# A nanobody against a Thermobacillus NIPSNAP protein

The binder covers a surface where two helical stretches, the loop following the first, and the neighbouring strands meet, mixing charged side chains with proline, methionine and tyrosine. This surface belongs to a NIPSNAP domain-containing protein from Thermobacillus. Nothing here is measured: both structures and outcomes are computed predictions.

Target sequence: MFICFAEYRIAEENRERYLELMARLRPSYPMVYLYEGTDQPGLFVEVWEAGTREEAERLRAMRLAPDSPWNPVNRLASGTVRMWMFHSV

Starting nanobody: QVQLQESGGGLVQAGGSLRLSCVASGRSASIGQMVWFRQAPGKERKFVAAIGWSRTKEAESVKGRFTISRDNAKNTVHLQMNSLKPEDTAVYYCHSFDVDDYKDYWGKGTQVTVSS

Computed backbone of the complex, before any changes:
Amino acid sequence: MFICFAEYRIAEENRERYLELMARLRPSYPMVYLYEGTDQPGLFVEVWEAGTREEAERLRAMRLAPDSPWNPVNRLASGTVRMWMFHSV
Amino acid sequence: QVQLQESGGGLVQAGGSLRLSCVASGRSASIGQMVWFRQAPGKERKFVAAIGWSRTKEAESVKGRFTISRDNAKNTVHLQMNSLKPEDTAVYYCHSFDVDDYKDYWGKGTQVTVSS
Repeated sequence: MFICFAEYRIAEENRERYLELMARLRPSYPMVYLYEGTDQPGLFVEVWEAGTREEAERLRAMRLAPDSPWNPVNRLASGTVRMWMFHSV
Repeated sequence: QVQLQESGGGLVQAGGSLRLSCVASGRSASIGQMVWFRQAPGKERKFVAAIGWSRTKEAESVKGRFTISRDNAKNTVHLQMNSLKPEDTAVYYCHSFDVDDYKDYWGKGTQVTVSS
């Protein structure tokens, strides 16, 4: 199994807009898991699960594409959103 | 192209059970994720349950009553609906997002009617 991992901050002024956007997007993407830092408010982690390396690569490409439905999330985040791939051991 | 076909709907009394199926066909046999939505007359389509690779998600209104599962050998996702209530009456749709062409695919829906 593979995952794509992203970590980013959302400024407090954008928090409600961000959570609202995520609530609209996430129901159609069941492989996405969203977390907030237990001791770091405003720090969010996305974990995207995939069954194959190829699926993970395509999910990462889609998540970061300028024309994807996820691009508005990138505009709300502080800095550039990047994603890394990991596999289970 | 992906095609989705729902089945298993029908009329059932309150407290009863139904098992819905969604069969995927077309490109790639692997079903990475699938979502069940439902739509009651005059209402918006609402999330019911979803299955990813390793985990499932259920709407709060169905948690404990509905169970989603996958049979990858048959490219089929099931929704086991127990303890049905009149409020569960709706057309149930399966949905999948295809990462290869970035498109949403919907089935035609299956009617579930729960009588008092």

Residues are numbered sequentially along each chain, without an antibody numbering scheme. Every swap is in the binder, and each candidate is compared with the reference, the best design so far.

## Arg55His

Arg55, in the binder's CDR2, rests against target Tyr33. Would Arg55His bind less well than the starting reference?

Yes, far less well by prediction. The candidate has no reliable placement on the target. Histidine is shorter and mostly uncharged, so arginine's reach or charge may matter here.

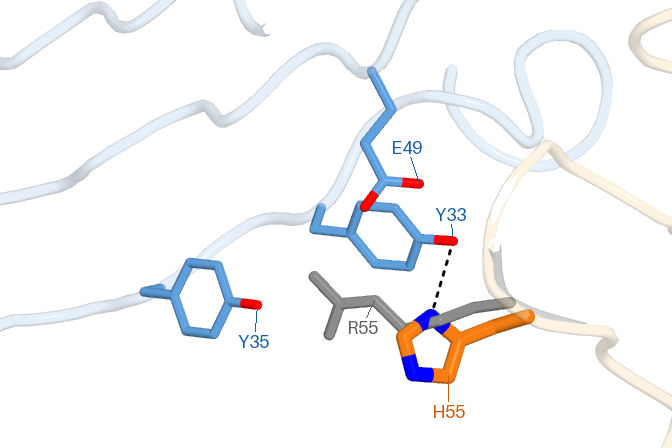
Arg55His near target Tyr33, Tyr35 and Glu49, with the old side chain gray, the new one orange and target residues blue. Each close-up shows one of several predicted models, with close polar atoms joined by dashes; the text counts only contacts that most of the models share.

## Gly32Ala/Phe97Tyr

The binder's Gly32, in CDR1, has no consistent target contact, while Phe97, in CDR3, lies against target Tyr29 and Met62. If I order this candidate, should I expect better or worse binding?

Worse; predicted binding drops. Its position on the target is uncertain, and the added methyl and hydroxyl groups cannot be judged separately.

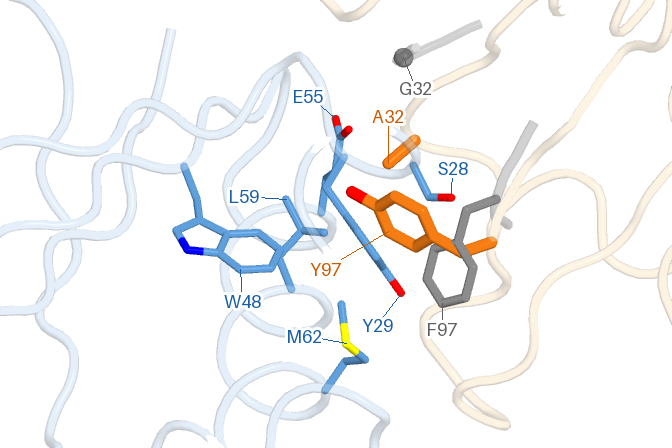
Gly32Ala/Phe97Tyr, with target Tyr29, Leu59 and Met62.

## Ser54Tyr

Ser54, in the binder's CDR2, hydrogen-bonds to target Glu49. Is Ser54Tyr worth pursuing?

Yes, it is predicted to bind better and becomes the reference. The tyrosine contacts target Met1, Glu49 and Ala50, hydrogen-bonds to the backbone of Phe2 and Ala50, and bonds to Glu49 through its own backbone. The larger side chain probably covers surface that serine cannot reach.

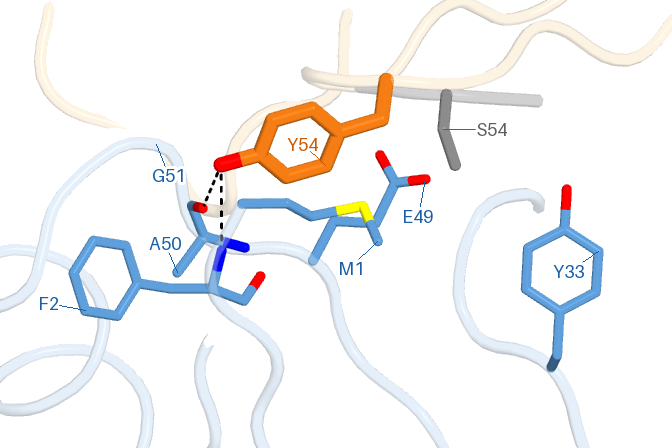
Ser54Tyr, with target Met1, Phe2, Glu49 and Ala50.

## Phe97Tyr

The binder's Phe97 now touches target Tyr29, Met62 and Pro69. Would Phe97Tyr alone be a step backward?

Yes, modelled binding worsens. The ring keeps target Tyr29 but trades Met62 and Pro69 for Leu59. A hydroxyl may be hard to accommodate among these largely nonpolar neighbours.

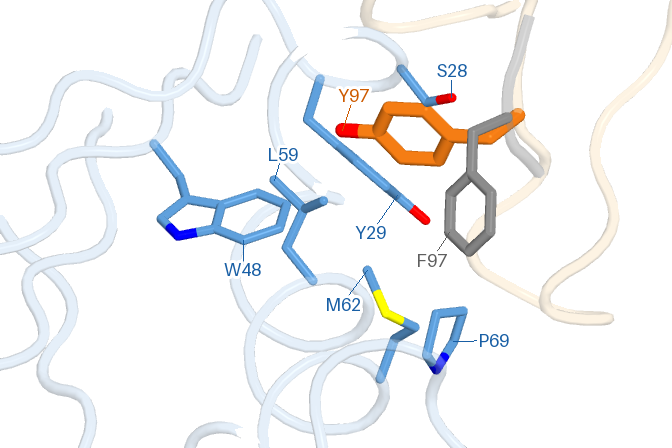
Phe97Tyr, with target Tyr29, Leu59, Met62 and Pro69.

## Trp53Leu

Trp53, in the binder's CDR2, spans target Glu49, Ala50, Gly51 and Glu55, hydrogen-bonding to both glutamates. True or false: Trp53Leu would favor binding.

False; it is predicted to disfavor binding. Leucine reaches only target Ala50, and binder Arg55 loses a backbone hydrogen bond to target Glu49. The smaller side chain apparently leaves useful surface uncovered.

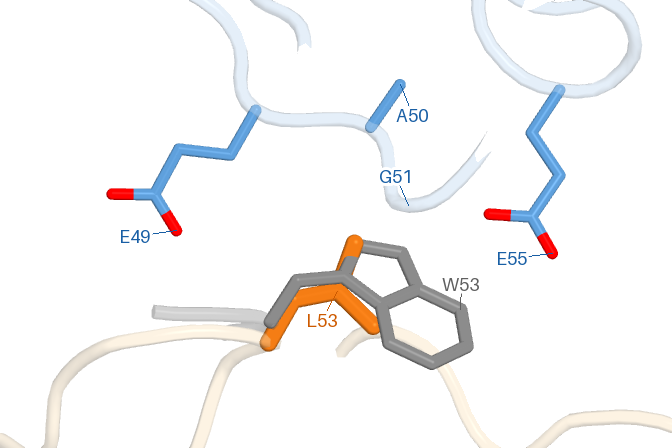
Trp53Leu, with target Glu49, Ala50, Gly51 and Glu55.

## Trp53Leu/Asp100Tyr

The binder's Trp53 still spans target Glu49 to Gly51 and Glu55, while Asp100, in CDR3, forms a salt bridge with target Arg58. Would swapping both bind less well than the reference?

No, the pair is predicted to bind better, and both swaps enter the reference. Leu53 again touches only target Ala50, but Tyr100 lies along target Glu54, Glu55 and Arg58, hydrogen-bonding to Glu55 and, through its backbone, to Arg58. The binder shifts, bringing framework Phe37 and Phe47 onto target Pro27. Since Trp53Leu alone does worse, Asp100Tyr likely drives the gain, perhaps by covering more helix and removing a negative charge near glutamates. It may still depend on Leu53.

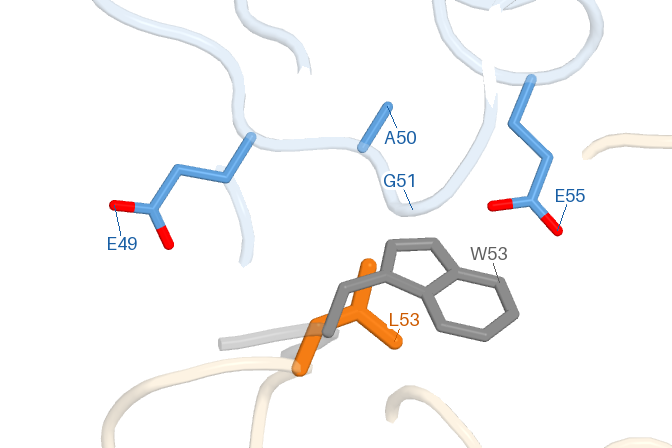
The Trp53Leu half of the pair, with target Glu49, Ala50, Gly51 and Glu55.

## His95Leu

His95, in the binder's CDR3, sits against target Ser28. Before I order His95Leu, is it likely to bind better or worse?

Much worse, according to the prediction. Leucine still touches target Ser28, but binder Arg55 and Lys57 lose hydrogen bonds to target Tyr33 and the Pro30 backbone. Histidine may help position the binder, though the local contact does not explain the drop.

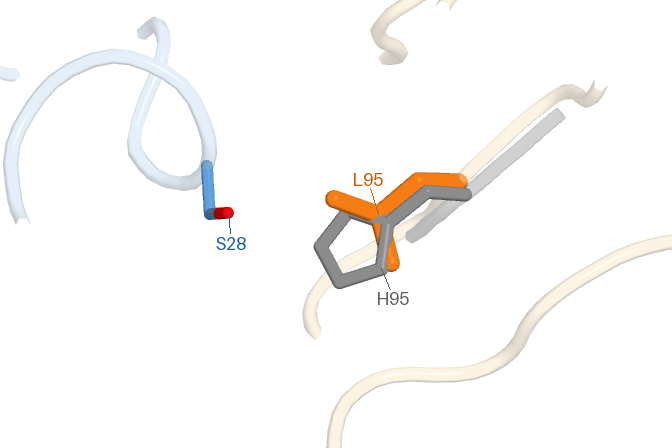
His95Leu beside target Ser28.

## Tyr100Phe

The binder's Tyr100 covers target Glu54, Glu55 and Arg58, with its hydroxyl bonded to Glu55. Is Tyr100Phe worth pursuing?

Not for binding, which is predicted to stay about the same, so tyrosine remains. Phenylalanine keeps the ring contacts and the backbone bond to target Arg58 but loses the bond to Glu55. The ring seems to matter more than its hydroxyl.

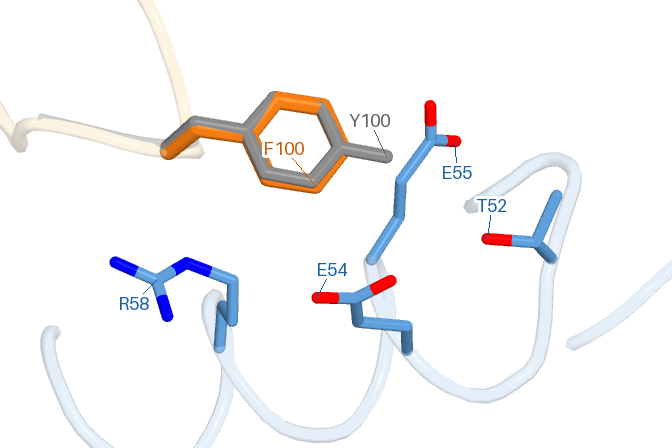
Tyr100Phe, with target Glu54, Glu55 and Arg58.

## Phe97Ser

The binder's Phe97 nestles against target Tyr29 and Met62. Would Phe97Ser be a step backward?

Yes, a large one in the prediction, and no trustworthy bound arrangement emerges. Small, polar serine presumably cannot replace the ring's hydrophobic contact.

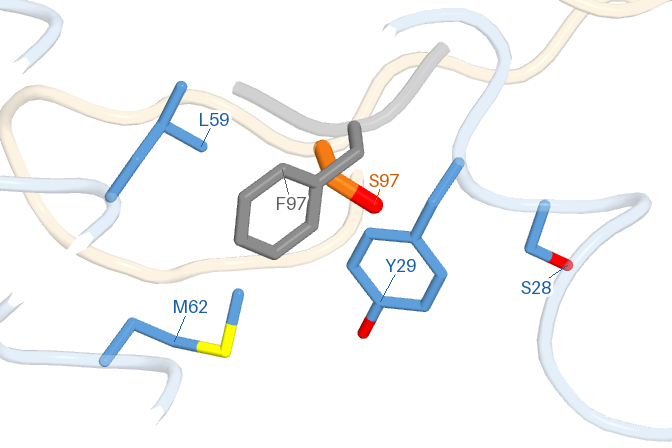
Phe97Ser, with target Tyr29, Leu59 and Met62.

## Phe97Trp/Asp104Tyr

In the binder's CDR3, Phe97 contacts target Tyr29 and Met62, while Asp104 only grazes Tyr29. True or false: enlarging both would favor binding.

False; predicted binding falls sharply. Trp97 adds target Leu59 to its contacts, and Tyr104 meets target Ser28 and hydrogen-bonds to Tyr29, although binder Lys57 loses its bond to the target's Pro30 backbone. The added contacts do not explain the result. Crowding is possible, but neither swap can be singled out.

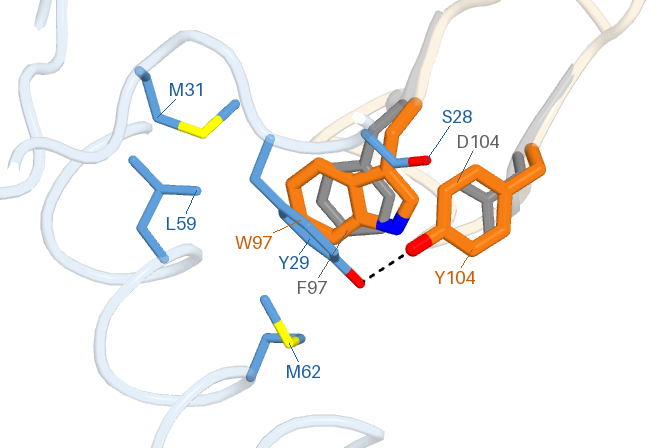
Phe97Trp/Asp104Tyr, with target Ser28, Tyr29, Leu59 and Met62.

## Leu53Asn/Val99Asn

The binder's Leu53 touches target Ala50. Its Val99, in CDR3, contacts target Glu55, Arg58 and Leu59, with a backbone hydrogen bond to Arg58. Would asparagine at both positions bind less well?

Yes, far less well in the model, which cannot dock the candidate convincingly. Burying polar amides in place of hydrophobic groups may be costly, at either position or both.

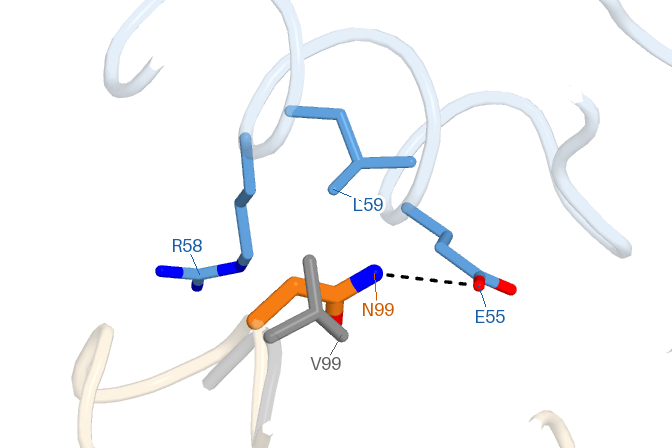
The Val99Asn half of the pair, with target Glu55, Arg58 and Leu59.

## Phe97Tyr with Leu53 and Tyr100 in place

In the shifted reference, binder Phe97 still meets target Tyr29 and Met62. Would an order for Phe97Tyr now bring better or worse binding?

Worse; computed binding drops again. Tyrosine keeps both contacts, but binder Val99 and Tyr102 lose their hydrogen bonds to target Arg58. Accommodating the hydroxyl may nudge the neighbouring part of CDR3.

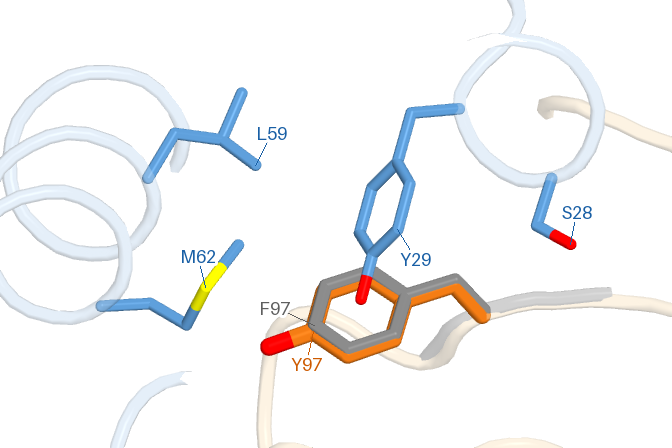
Phe97Tyr, with target Tyr29, Leu59 and Met62.

## Asp104His

The binder's Asp104 makes only slight contact with target Tyr29. Is Asp104His worth pursuing?

Yes, predicted binding improves, and this candidate becomes the reference. Histidine settles against target Ser28 and Tyr29 and hydrogen-bonds to Tyr29, while binder Arg55 gains a bond to target Tyr35. A compact polar ring seems to suit this spot. Tyr104 makes similar contacts, but its pairing with Trp97 prevents a clean comparison.

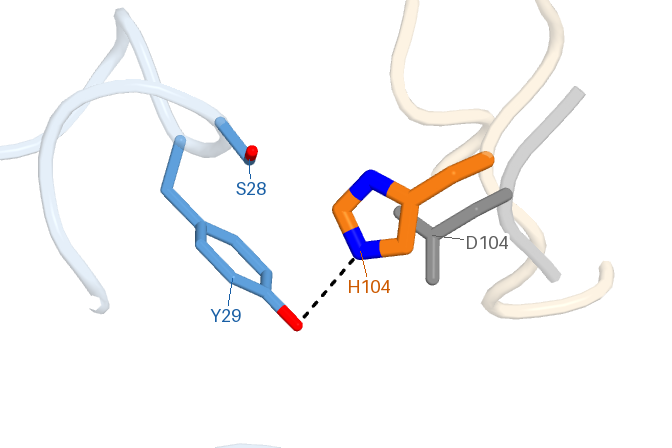
Asp104His, with target Ser28 and Tyr29.

## Leu53Ser/His104Phe

The binder's Leu53 rests on target Ala50, and its His104 touches target Ser28 and hydrogen-bonds to Tyr29. Would this pair of swaps be a step backward?

Yes, modelled binding worsens greatly. Ser53 trades target Ala50 for a hydrogen bond to the Gly51 backbone. Phe104 keeps both neighbours but cannot hydrogen-bond to target Tyr29, and binder Tyr100 loses hold of target Glu55. Either swap could be responsible.

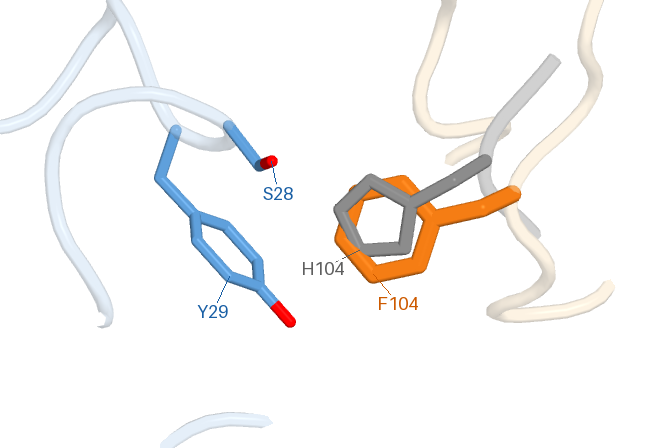
The His104Phe half of the pair, with target Ser28 and Tyr29.

## Phe97Ile

The ring of binder Phe97 bridges target Tyr29 and Met62. True or false: Phe97Ile would favor binding.

False; it is predicted to disfavor binding strongly. Isoleucine keeps only target Tyr29, and the binder moves, pulling its Phe37 and Phe47 off target Pro27. Hydrophobicity alone appears insufficient without the ring's shape and reach.

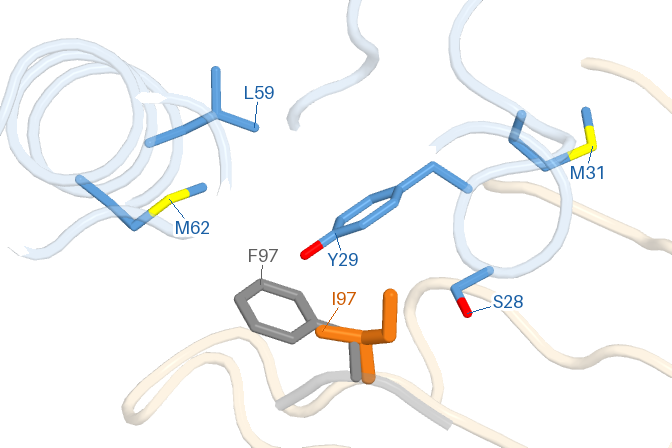
Phe97Ile, with target Tyr29, Leu59 and Met62.

## Phe97Val

The reference retains Phe97 against target Tyr29 and Met62. Would Phe97Val bind less well?

Yes, much less well by prediction. Valine also misses target Met62, while binder Val99 loses its bond to target Arg58 and binder Tyr100 parts from target Glu55. A short, branched side chain probably leaves CDR3 poorly supported.

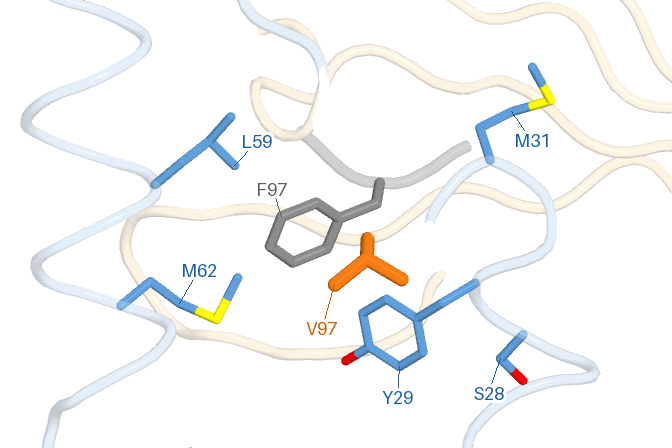
Phe97Val, with target Tyr29, Leu59 and Met62.

## Arg55Phe

The binder's Arg55 now lies against target Tyr33, hydrogen-bonds to Tyr33 and Tyr35, and forms a salt bridge with Glu49. If I order Arg55Phe, should I expect better or worse binding?

Worse; predicted binding drops. Phenylalanine keeps the contact with target Tyr33 but none of the polar bonds. As with histidine, a ring seems a poor substitute for arginine's long, charged side chain.

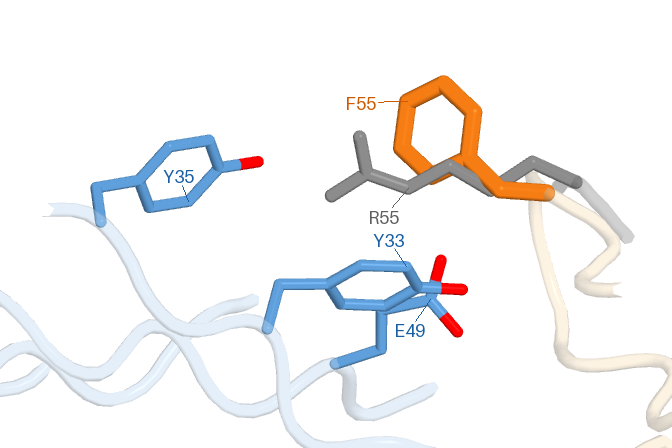
Arg55Phe, with target Tyr33, Tyr35 and Glu49.

## What does this target want from a binder?

The best design carries Trp53Leu/Ser54Tyr/Asp100Tyr/Asp104His. It is predicted to bind far better than the start, with a confidently modelled interface.

Its sequence: QVQLQESGGGLVQAGGSLRLSCVASGRSASIGQMVWFRQAPGKERKFVAAIGLYRTKEAESVKGRFTISRDNAKNTVHLQMNSLKPEDTAVYYCHSFDVYDYKHYWGKGTQVTVSS

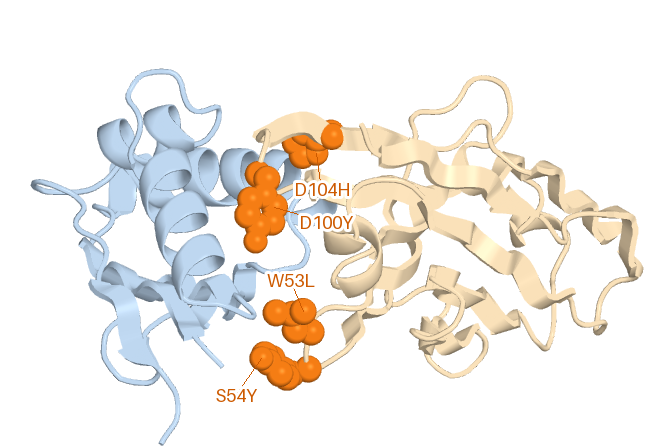
The final complex, with the target pale blue, the binder pale orange and the side chains that differ from the start as orange spheres.

In CDR3, the predictions favor phenylalanine at binder position 97, against target Tyr29 and Met62, and an aromatic ring at 100, along target Glu54, Glu55 and Arg58, with the hydroxyl optional. They also favor histidines at 95 and 104, beside target Ser28 and Tyr29.

In CDR2, they favor tyrosine at 54, near target Met1, and arginine at 55, facing target Tyr33, Tyr35 and Glu49. Leucine at 53 comes out ahead only when paired with Tyr100. The binder's framework Phe37 and Phe47 cover target Pro27, though neither is varied.

The predictions argue against smaller or more polar residues at binder position 97, rings at 55 and leucine at 95. Polar swaps at 53 and 99, tryptophan at 97 and phenylalanine at 104 also fare badly, but only appear in pairs, so the case against each is less certain.